# Exploring a minibinder's interface with PilT

The target is the twitching motility protein PilT from Bacillota, and the sequence used here may cover just one domain.

Target sequence: MIKLIVGNKGSGKTKRLIDMVNDAVKTSKGNVVCVEKGNTLKFDVSHQARLIDIEDYAVSGFEMFYGFFSGLFAGNYDITEVFVDATFKIGGKDFEAFAVMIDRLARLLGENGATMTFTVSCDKSDLPERVHQYII

The binding site is mostly helical. It combines a hydrophobic patch (Tyr57, Met64, Phe68, Leu72), a stretch of small residues (Gly67, Ser70, Gly71, Ala74, Gly75) and charged groups such as Arg50, Glu63, Arg104 and Arg107.

Starting binder: MSLSRRRRSDLRQLIYMAALAFFAANGYDPNATEEDAERIADEVMKDSEEELRSLLREYRDGGGTPSLVEIFFALMPLIIKVFRRYLKKRQ

Here is the predicted structure of the unmutated complex.
Amino acid sequence: MIKLIVGNKGSGKTKRLIDMVNDAVKTSKGNVVCVEKGNTLKFDVSHQARLIDIEDYAVSGFEMFYGFFSGLFAGNYDITEVFVDATFKIGGKDFEAFAVMIDRLARLLGENGATMTFTVSCDKSDLPERVHQYII
Amino acid sequence: MSLSRRRRSDLRQLIYMAALAFFAANGYDPNATEEDAERIADEVMKDSEEELRSLLREYRDGGGTPSLVEIFFALMPLIIKVFRRYLKKRQ
């Protein structure tokens, strides 16, 4: 299942994500992973969640980002929730490439029951309409 | 039939990234697994040559070329086998 938290800078997306991560570690039946850029969430996110700083990897663009998530899920079937902050800082500001990655991740996740939640810094109208179904 | 030099490099990099993430899911820092991830990428590229050739032929017969992610997804069973073998070596 894919979820998108969409809004412009200052709309509270990261705070909403942090609250969801900290709730997920209490309620999830499996492992919770939070992916960010720059290790900025370390003091706000529960230690029960695994925090990954994407800067420790050579990720460039949304195709590589898809490869990263594919490897992550292949490595641990107990991962039930993945949260991704600052998505466009990591993958670049290419709305169509983002939508393609989301479509592919939705297929990957559809059989495993895992959930991915992304913060996306833009107006809803900037996103291809086919991903609007995932906006929460 | 074969991928262009650029597309082979991009596919290799995608497998490398997935290997680092695979190890991360098992508790390893990327700095500790880079050498294994390089070896995995090389091994998958070598071991996938015939499957890749067959996939490219199917797409060309259908009038197209597979995207990098479609190729990666088609190779996933081989990729996972190699990933697991390298993980077992590390225990």

This 91-residue minibinder meets the site mainly through helices 1 and 3. Every structure and binding effect described here comes from computation rather than measurement. Each mutant is made from, and compared with, the best design so far, called the template.

## 1. Binder positions 13 and 22

What happens when helix 1 takes both Gln13 to Ala and Phe22 to Val?

Prediction: The mutant is predicted to bind far worse. In the template, Gln13 rests against target Met64, and Phe22 covers target Gly71, Ala74 and Gly75. The mutant has no reliable bound arrangement. Smaller side chains may leave these surfaces uncovered, though neither edit can be blamed alone.

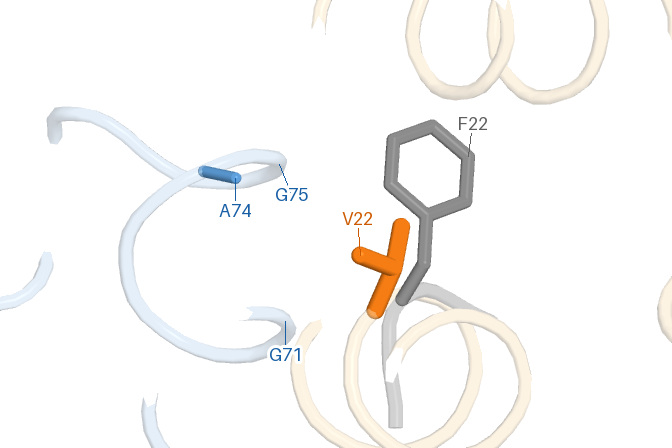
Phe22 to Val near target Gly71, Ala74 and Gly75, with the old side chain gray, the new one orange and target residues blue. Dashes in these pictures mark polar contacts in a single prediction; only those that persist from model to model count as bonds in the text.

## 2. Binder position 69

How does Val69 to Met, in helix 3, fare?

Prediction: This mutant is predicted to bind better and becomes the template. Valine contacts target Glu63, Tyr66 and Arg104, while methionine keeps those partners and also reaches target Val100. Its longer, flexible side chain probably covers hydrophobic surface beyond valine's reach.

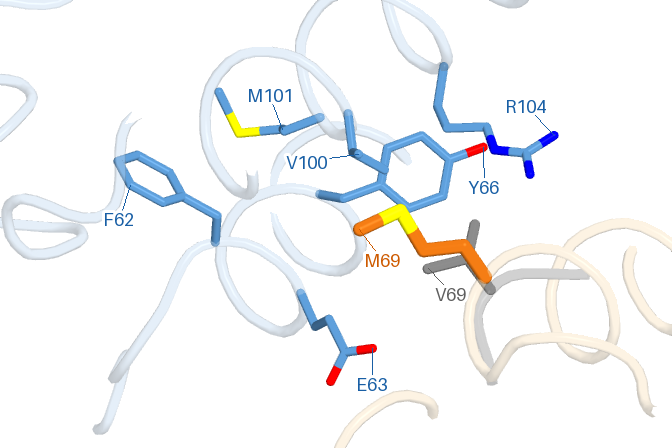
Val69 to Met among target Glu63, Tyr66, Val100, Met101 and Arg104.

## 3. Binder positions 25 and 72

What follows from Ala25 to Arg in helix 1 with Phe72 to Arg in helix 3?

Prediction: The pair is predicted to bind far worse. Ala25 nestles against target Leu72 and Gly75, its backbone hydrogen-bonded to target Asn76. Binder Phe72 lies on target Tyr66 and Ser70. With both arginines, the binder cannot be placed with confidence. Long, charged side chains could disrupt close packing at either position.

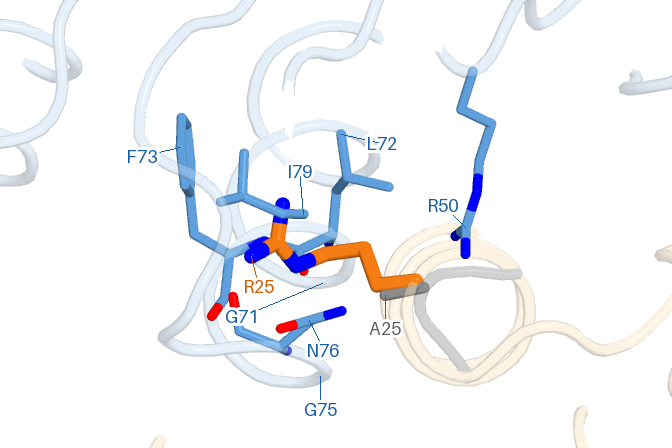
Ala25 to Arg, overlaid on the template's pose, near target Arg50, Leu72, Gly75 and Asn76.

## 4. Binder positions 26 and 76

What about Asn26 to Glu in helix 1 with Met76 to Phe in helix 3?

Prediction: Far worse binding is predicted. In the template, Asn26 hydrogen-bonds to the backbone of target Gly75, and Met76 only grazes target Ser70. No dependable complex emerges for the mutant. Glutamate lacks asparagine's hydrogen-bond donor and phenylalanine adds rigid bulk, so either might be responsible.

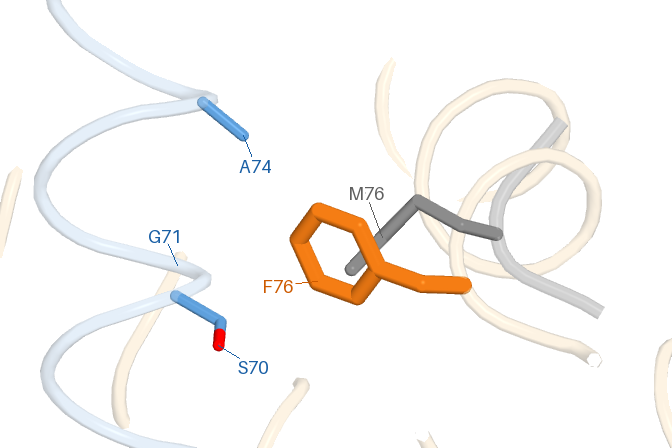
Met76 to Phe beside target Ser70, Gly71 and Ala74.

## 5. Binder positions 21 and 70

How does the binder respond to Ala21 to Gly in helix 1 plus Glu70 to Asp in helix 3?

Prediction: It is predicted to bind better, and both edits enter the template. Ala21 presses against target Phe68, Gly71 and Leu72, which glycine only brushes. Asp70 preserves glutamate's salt bridge to target Arg104.

Binder Phe22 gains a backbone-to-backbone hydrogen bond with target Gly71, and binder Ala24 meets target Phe68. Meanwhile, binder Met17 and Leu68 lose target Tyr57 and Glu63, respectively. Removing alanine's methyl group may let the helices approach more closely, but the two edits' effects cannot be separated.

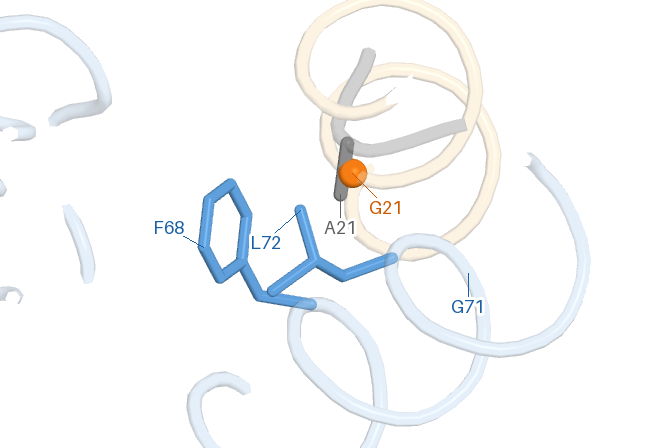
Ala21 to Gly facing target Phe68, Gly71 and Leu72.

## 6. Binder position 17

What does Met17 to Lys do in helix 1?

Prediction: The lysine mutant is predicted to bind far worse. Methionine sits among target Val59, Met64 and Phe68, whereas the mutant finds no convincing placement. A likely reason is the cost of burying a positive charge among hydrophobic neighbours.

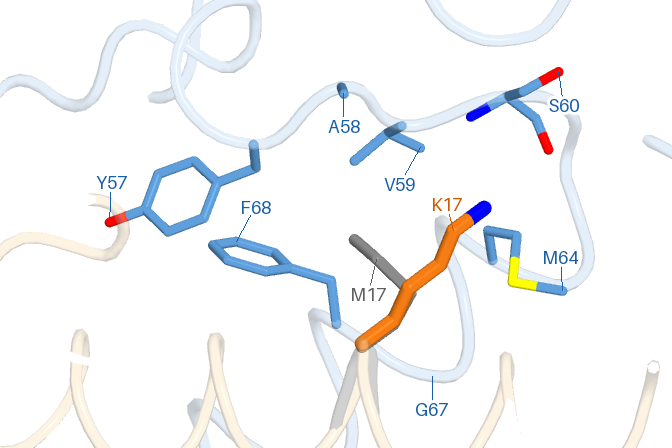
Met17 to Lys, overlaid on the template's pose, near target Tyr57, Val59, Met64 and Phe68.

## 7. Binder positions 20 and 70

Where do Leu20 to Tyr in helix 1 and Asp70 to Pro in helix 3 lead?

Prediction: Together they give a mutant predicted to bind worse. Tyrosine keeps leucine's contact with target Tyr57 and adds target Phe68, but proline gives up the salt bridge to target Arg104 and has no lasting partner. Binder Ala24 also loses target Tyr57, and binder Ala25 loses a backbone hydrogen bond to target Arg50. Either the missing charge or displacement by the larger ring could contribute.

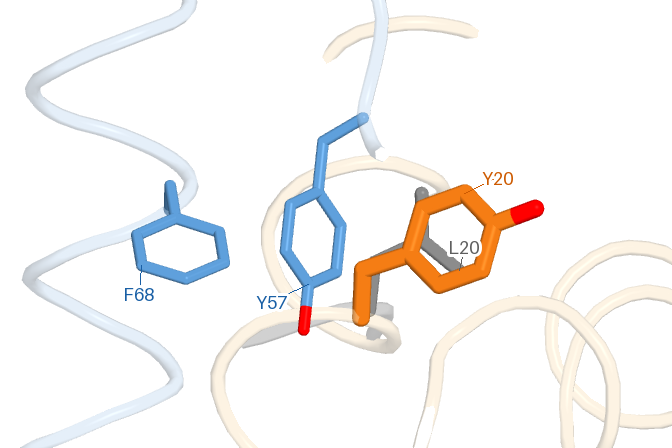
Leu20 to Tyr beside target Tyr57 and Phe68.

## 8. Binder position 17

How does Met17 to Asn compare with the template?

Prediction: It is predicted to bind about equally well, and the template keeps methionine. Asparagine retains target Val59 but loses target Met64 and Phe68. Methionine's fuller packing thus seems dispensable, suggesting that lysine's difficulty comes from its charge.

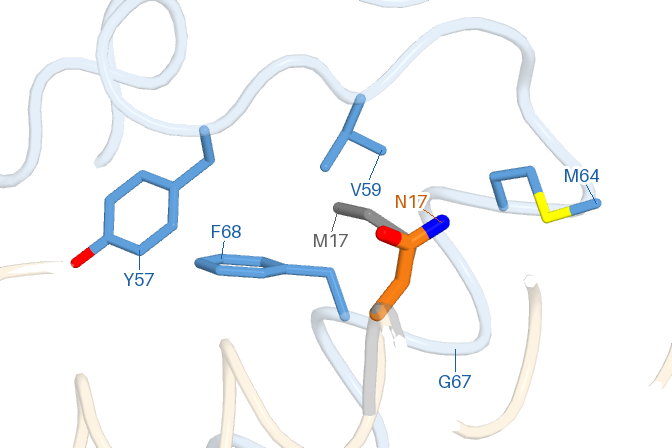
Met17 to Asn near target Tyr57, Val59, Met64 and Phe68.

## 9. Binder position 26

What is the effect of Asn26 to Asp in helix 1?

Prediction: Binding is predicted to be worse. The hydrogen bond to target Gly75 disappears, leaving aspartate in faint contact with target Arg50, Asn76 and Tyr77. Elsewhere, binder Phe73 gains target Tyr66, while binder Asp70 loses its salt bridge to target Arg104. Asparagine's amide can donate a hydrogen bond to a backbone carbonyl and a carboxylate cannot, an explanation that would also fit the earlier glutamate mutant.

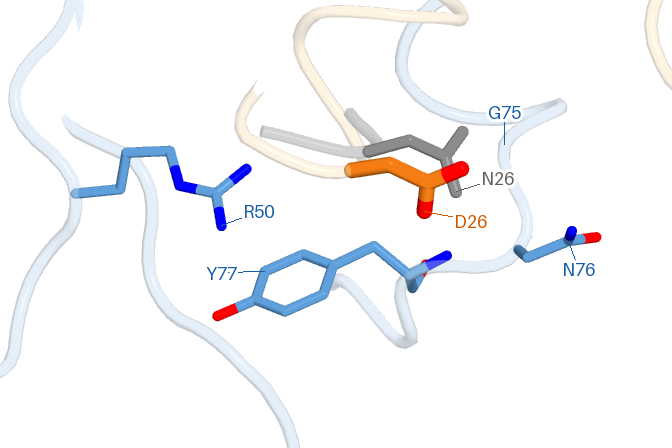
Asn26 to Asp near target Arg50, Gly75, Asn76 and Tyr77.

## 10. Binder positions 20 and 84

What if Leu20 to Arg in helix 1 accompanies Arg84 to Met in helix 3?

Prediction: This combination is predicted to bind worse. Arg20 lies against target Tyr57, as leucine does. Arg84 has a light contact with target Tyr77 that methionine does not maintain. These small contact changes do not explain the result or single out either edit.

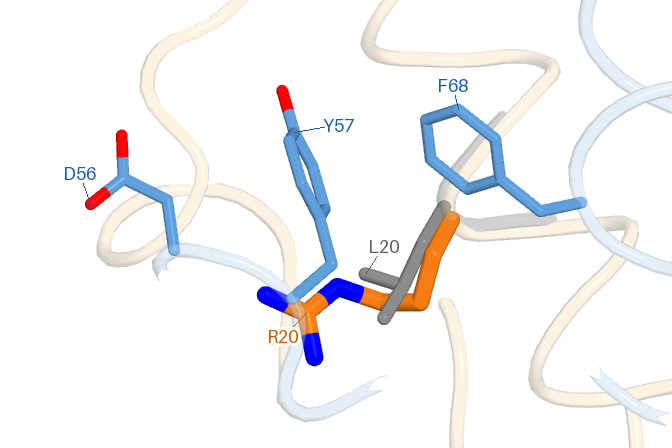
Leu20 to Arg near target Asp56, Tyr57 and Phe68.

## 11. Binder position 20

How does Leu20 to Met turn out?

Prediction: Predicted binding is essentially unchanged, so leucine stays. Both residues lean on target Tyr57, whose ring apparently accepts either of these similarly sized hydrophobic side chains.

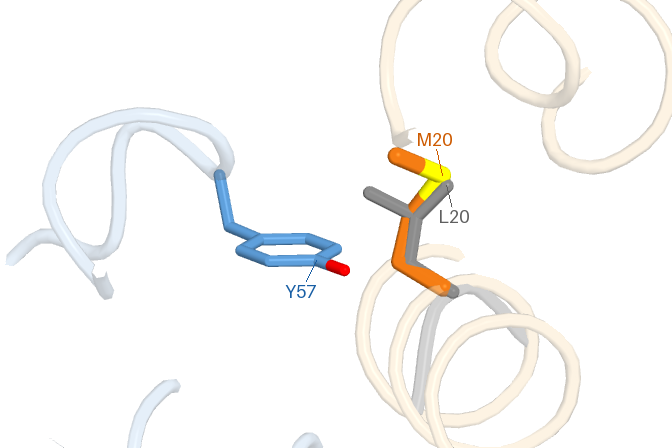
Leu20 to Met beside target Tyr57.

## 12. Binder position 21

What comes of Gly21 to Leu in helix 1?

Prediction: The mutant is predicted to bind far worse. Glycine skims target Phe68, Gly71 and Leu72, but with leucine the binder's placement becomes uncertain. Since both alanine and glycine are accommodated, leucine probably needs more room than the gap between the helices offers.

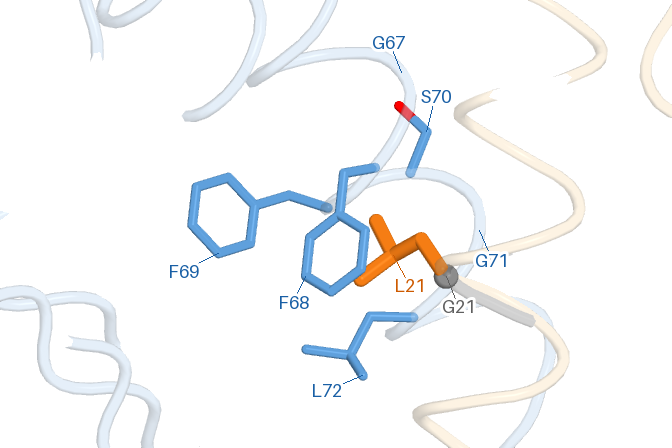
Gly21 to Leu, overlaid on the template's pose, near target Gly67, Phe68, Gly71 and Leu72.

## 13. Binder position 80

What happens with Ile80 to Lys in helix 3?

Prediction: The mutant is predicted to bind about the same, and the edit is not carried forward. Both side chains contact target Ala74. Lysine's carbon chain may supply that packing while its charged tip stays in water.

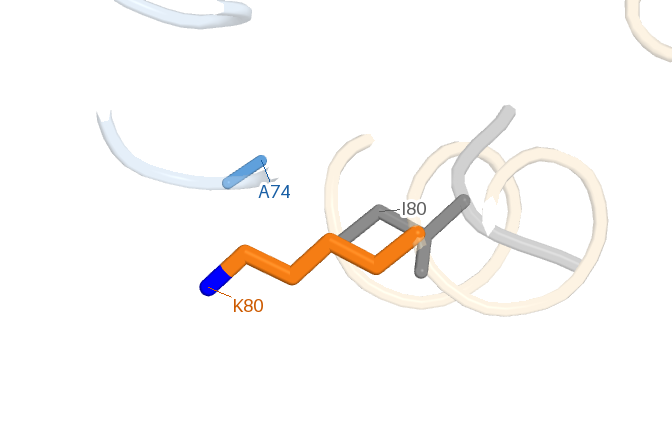
Ile80 to Lys beside target Ala74.

## 14. Binder position 25

How does the design fare with Ala25 to Trp in helix 1?

Prediction: It is predicted to bind far worse. Alanine fits against target Leu72 and Gly75, with backbone hydrogen bonds to target Arg50 and Asn76. Tryptophan instead contacts target Asn31, Val33, Arg50, Asn76 and Ile79, keeping only the bond to Arg50.

Binder Asn26 also loses its hydrogen bond to target Gly75, and binder Ile80 leaves target Ala74. The bulky ring seems to gain its new neighbours by prying apart the surrounding interface.

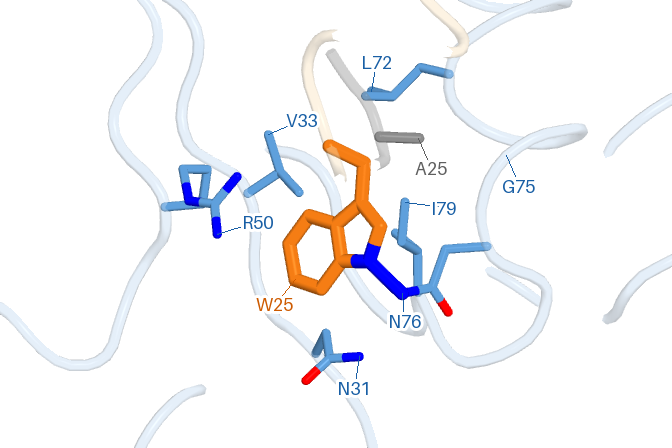
Ala25 to Trp among target Asn31, Val33, Arg50, Leu72, Gly75, Asn76 and Ile79.

## 15. Binder position 14

What does Leu14 to Val do in helix 1?

Prediction: Better binding is predicted, making this the new template. Leucine contacts target Met64, whereas valine contacts target Glu63. Binder Met17 and Leu68 regain target Tyr57 and Glu63, respectively, and binder Met69 reaches target Met101.

In exchange, binder Gln13 leaves target Met64, binder Ala24 leaves target Phe68, and binder Ala25 loses its backbone bond to target Arg50. The shorter side chain may allow both helices to settle into a more favorable fit.

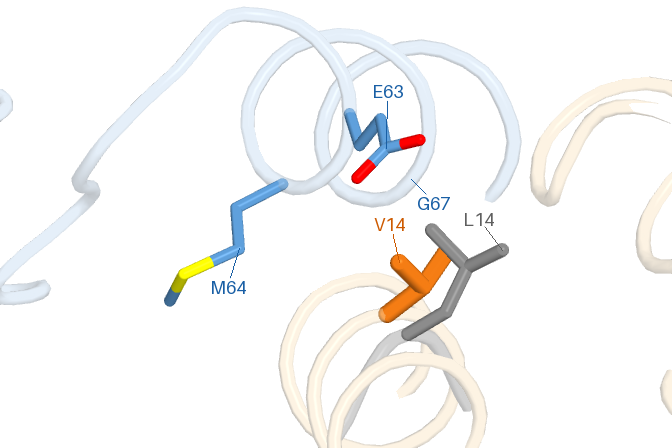
Leu14 to Val near target Glu63, Met64 and Gly67.

## 16. Binder position 73

What follows from Phe73 to Asp in helix 3?

Prediction: The mutant is predicted to bind much like the template, which keeps phenylalanine. The ring rests on target Arg107. Aspartate instead contacts and hydrogen-bonds to target Tyr66 and forms a salt bridge with target Arg104.

Binder Ser67 gains a hydrogen bond to that same Arg104, while binder Phe72 and Met76 pick up target Gly67 and Ser70, respectively. The cost of stripping water from polar groups may offset these gains.

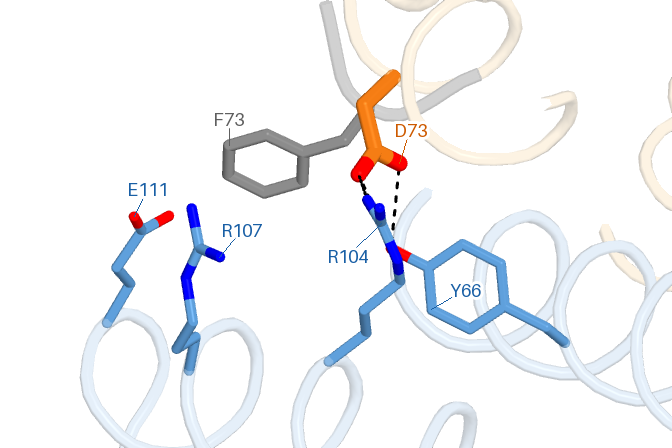
Phe73 to Asp near target Tyr66, Arg104, Arg107 and Glu111.

## 17. Binder position 20

How does Leu20 to Val compare with the template?

Prediction: The valine mutant is predicted to bind worse, so leucine remains. Both touch target Tyr57, and binder Gln13 regains target Met64, so the contacts alone do not explain the decline. Valine may cover the ring less fully than leucine or methionine, and it is generally less favorable in helices.

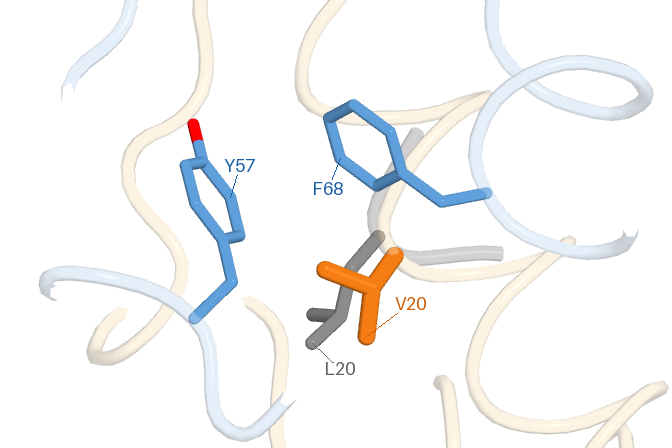
Leu20 to Val beside target Tyr57 and Phe68.

## The resulting design

The best design overall is mutant 15, which carries Leu14 to Val, Ala21 to Gly, Val69 to Met and Glu70 to Asp. It is predicted to bind far better than the starting binder, with a confidently modelled interface.

Final binder: MSLSRRRRSDLRQVIYMAALGFFAANGYDPNATEEDAERIADEVMKDSEEELRSLLREYRDGGGTPSLMDIFFALMPLIIKVFRRYLKKRQ

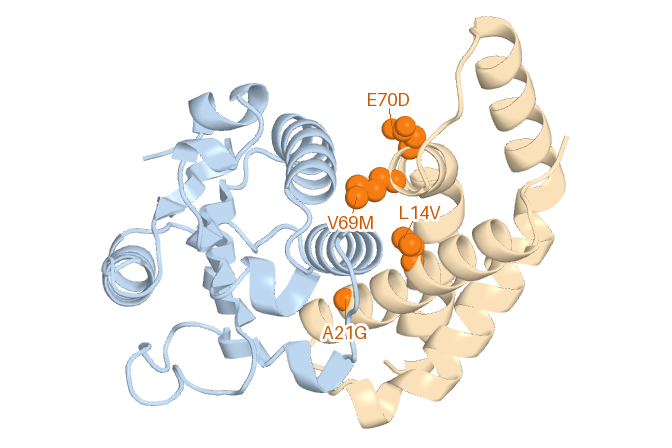
The whole final complex, with the target pale blue, the binder pale orange and side chains that differ from the start as orange spheres.

## What this target wants from a binder

On binder helix 1, the predictions favor small residues at positions 21 and 25, facing the target stretch from Gly71 to Gly75. Binder Phe22 covers that stretch, although its contribution is not isolated, and Asn26 supplies an amide for the backbone of target Gly75. Leucine or methionine suits position 20 against target Tyr57, valine is preferred to leucine at 14, and position 17 accepts uncharged methionine or asparagine.

On binder helix 3, the predictions favor the long hydrophobic Met69, which reaches target Val100 and Met101. Binder Asp70 pairs with target Arg104 and Arg107 in the final model, though it is never edited alone. Positions 73 and 80 tolerate aspartate and lysine, respectively, without a predicted gain.

The predictions argue against bulk at binder positions 21 and 25, lysine at 17, valine at 20 and an acidic side chain at 26. Overall, they favor a close fit between the helices over added contacts that disturb it.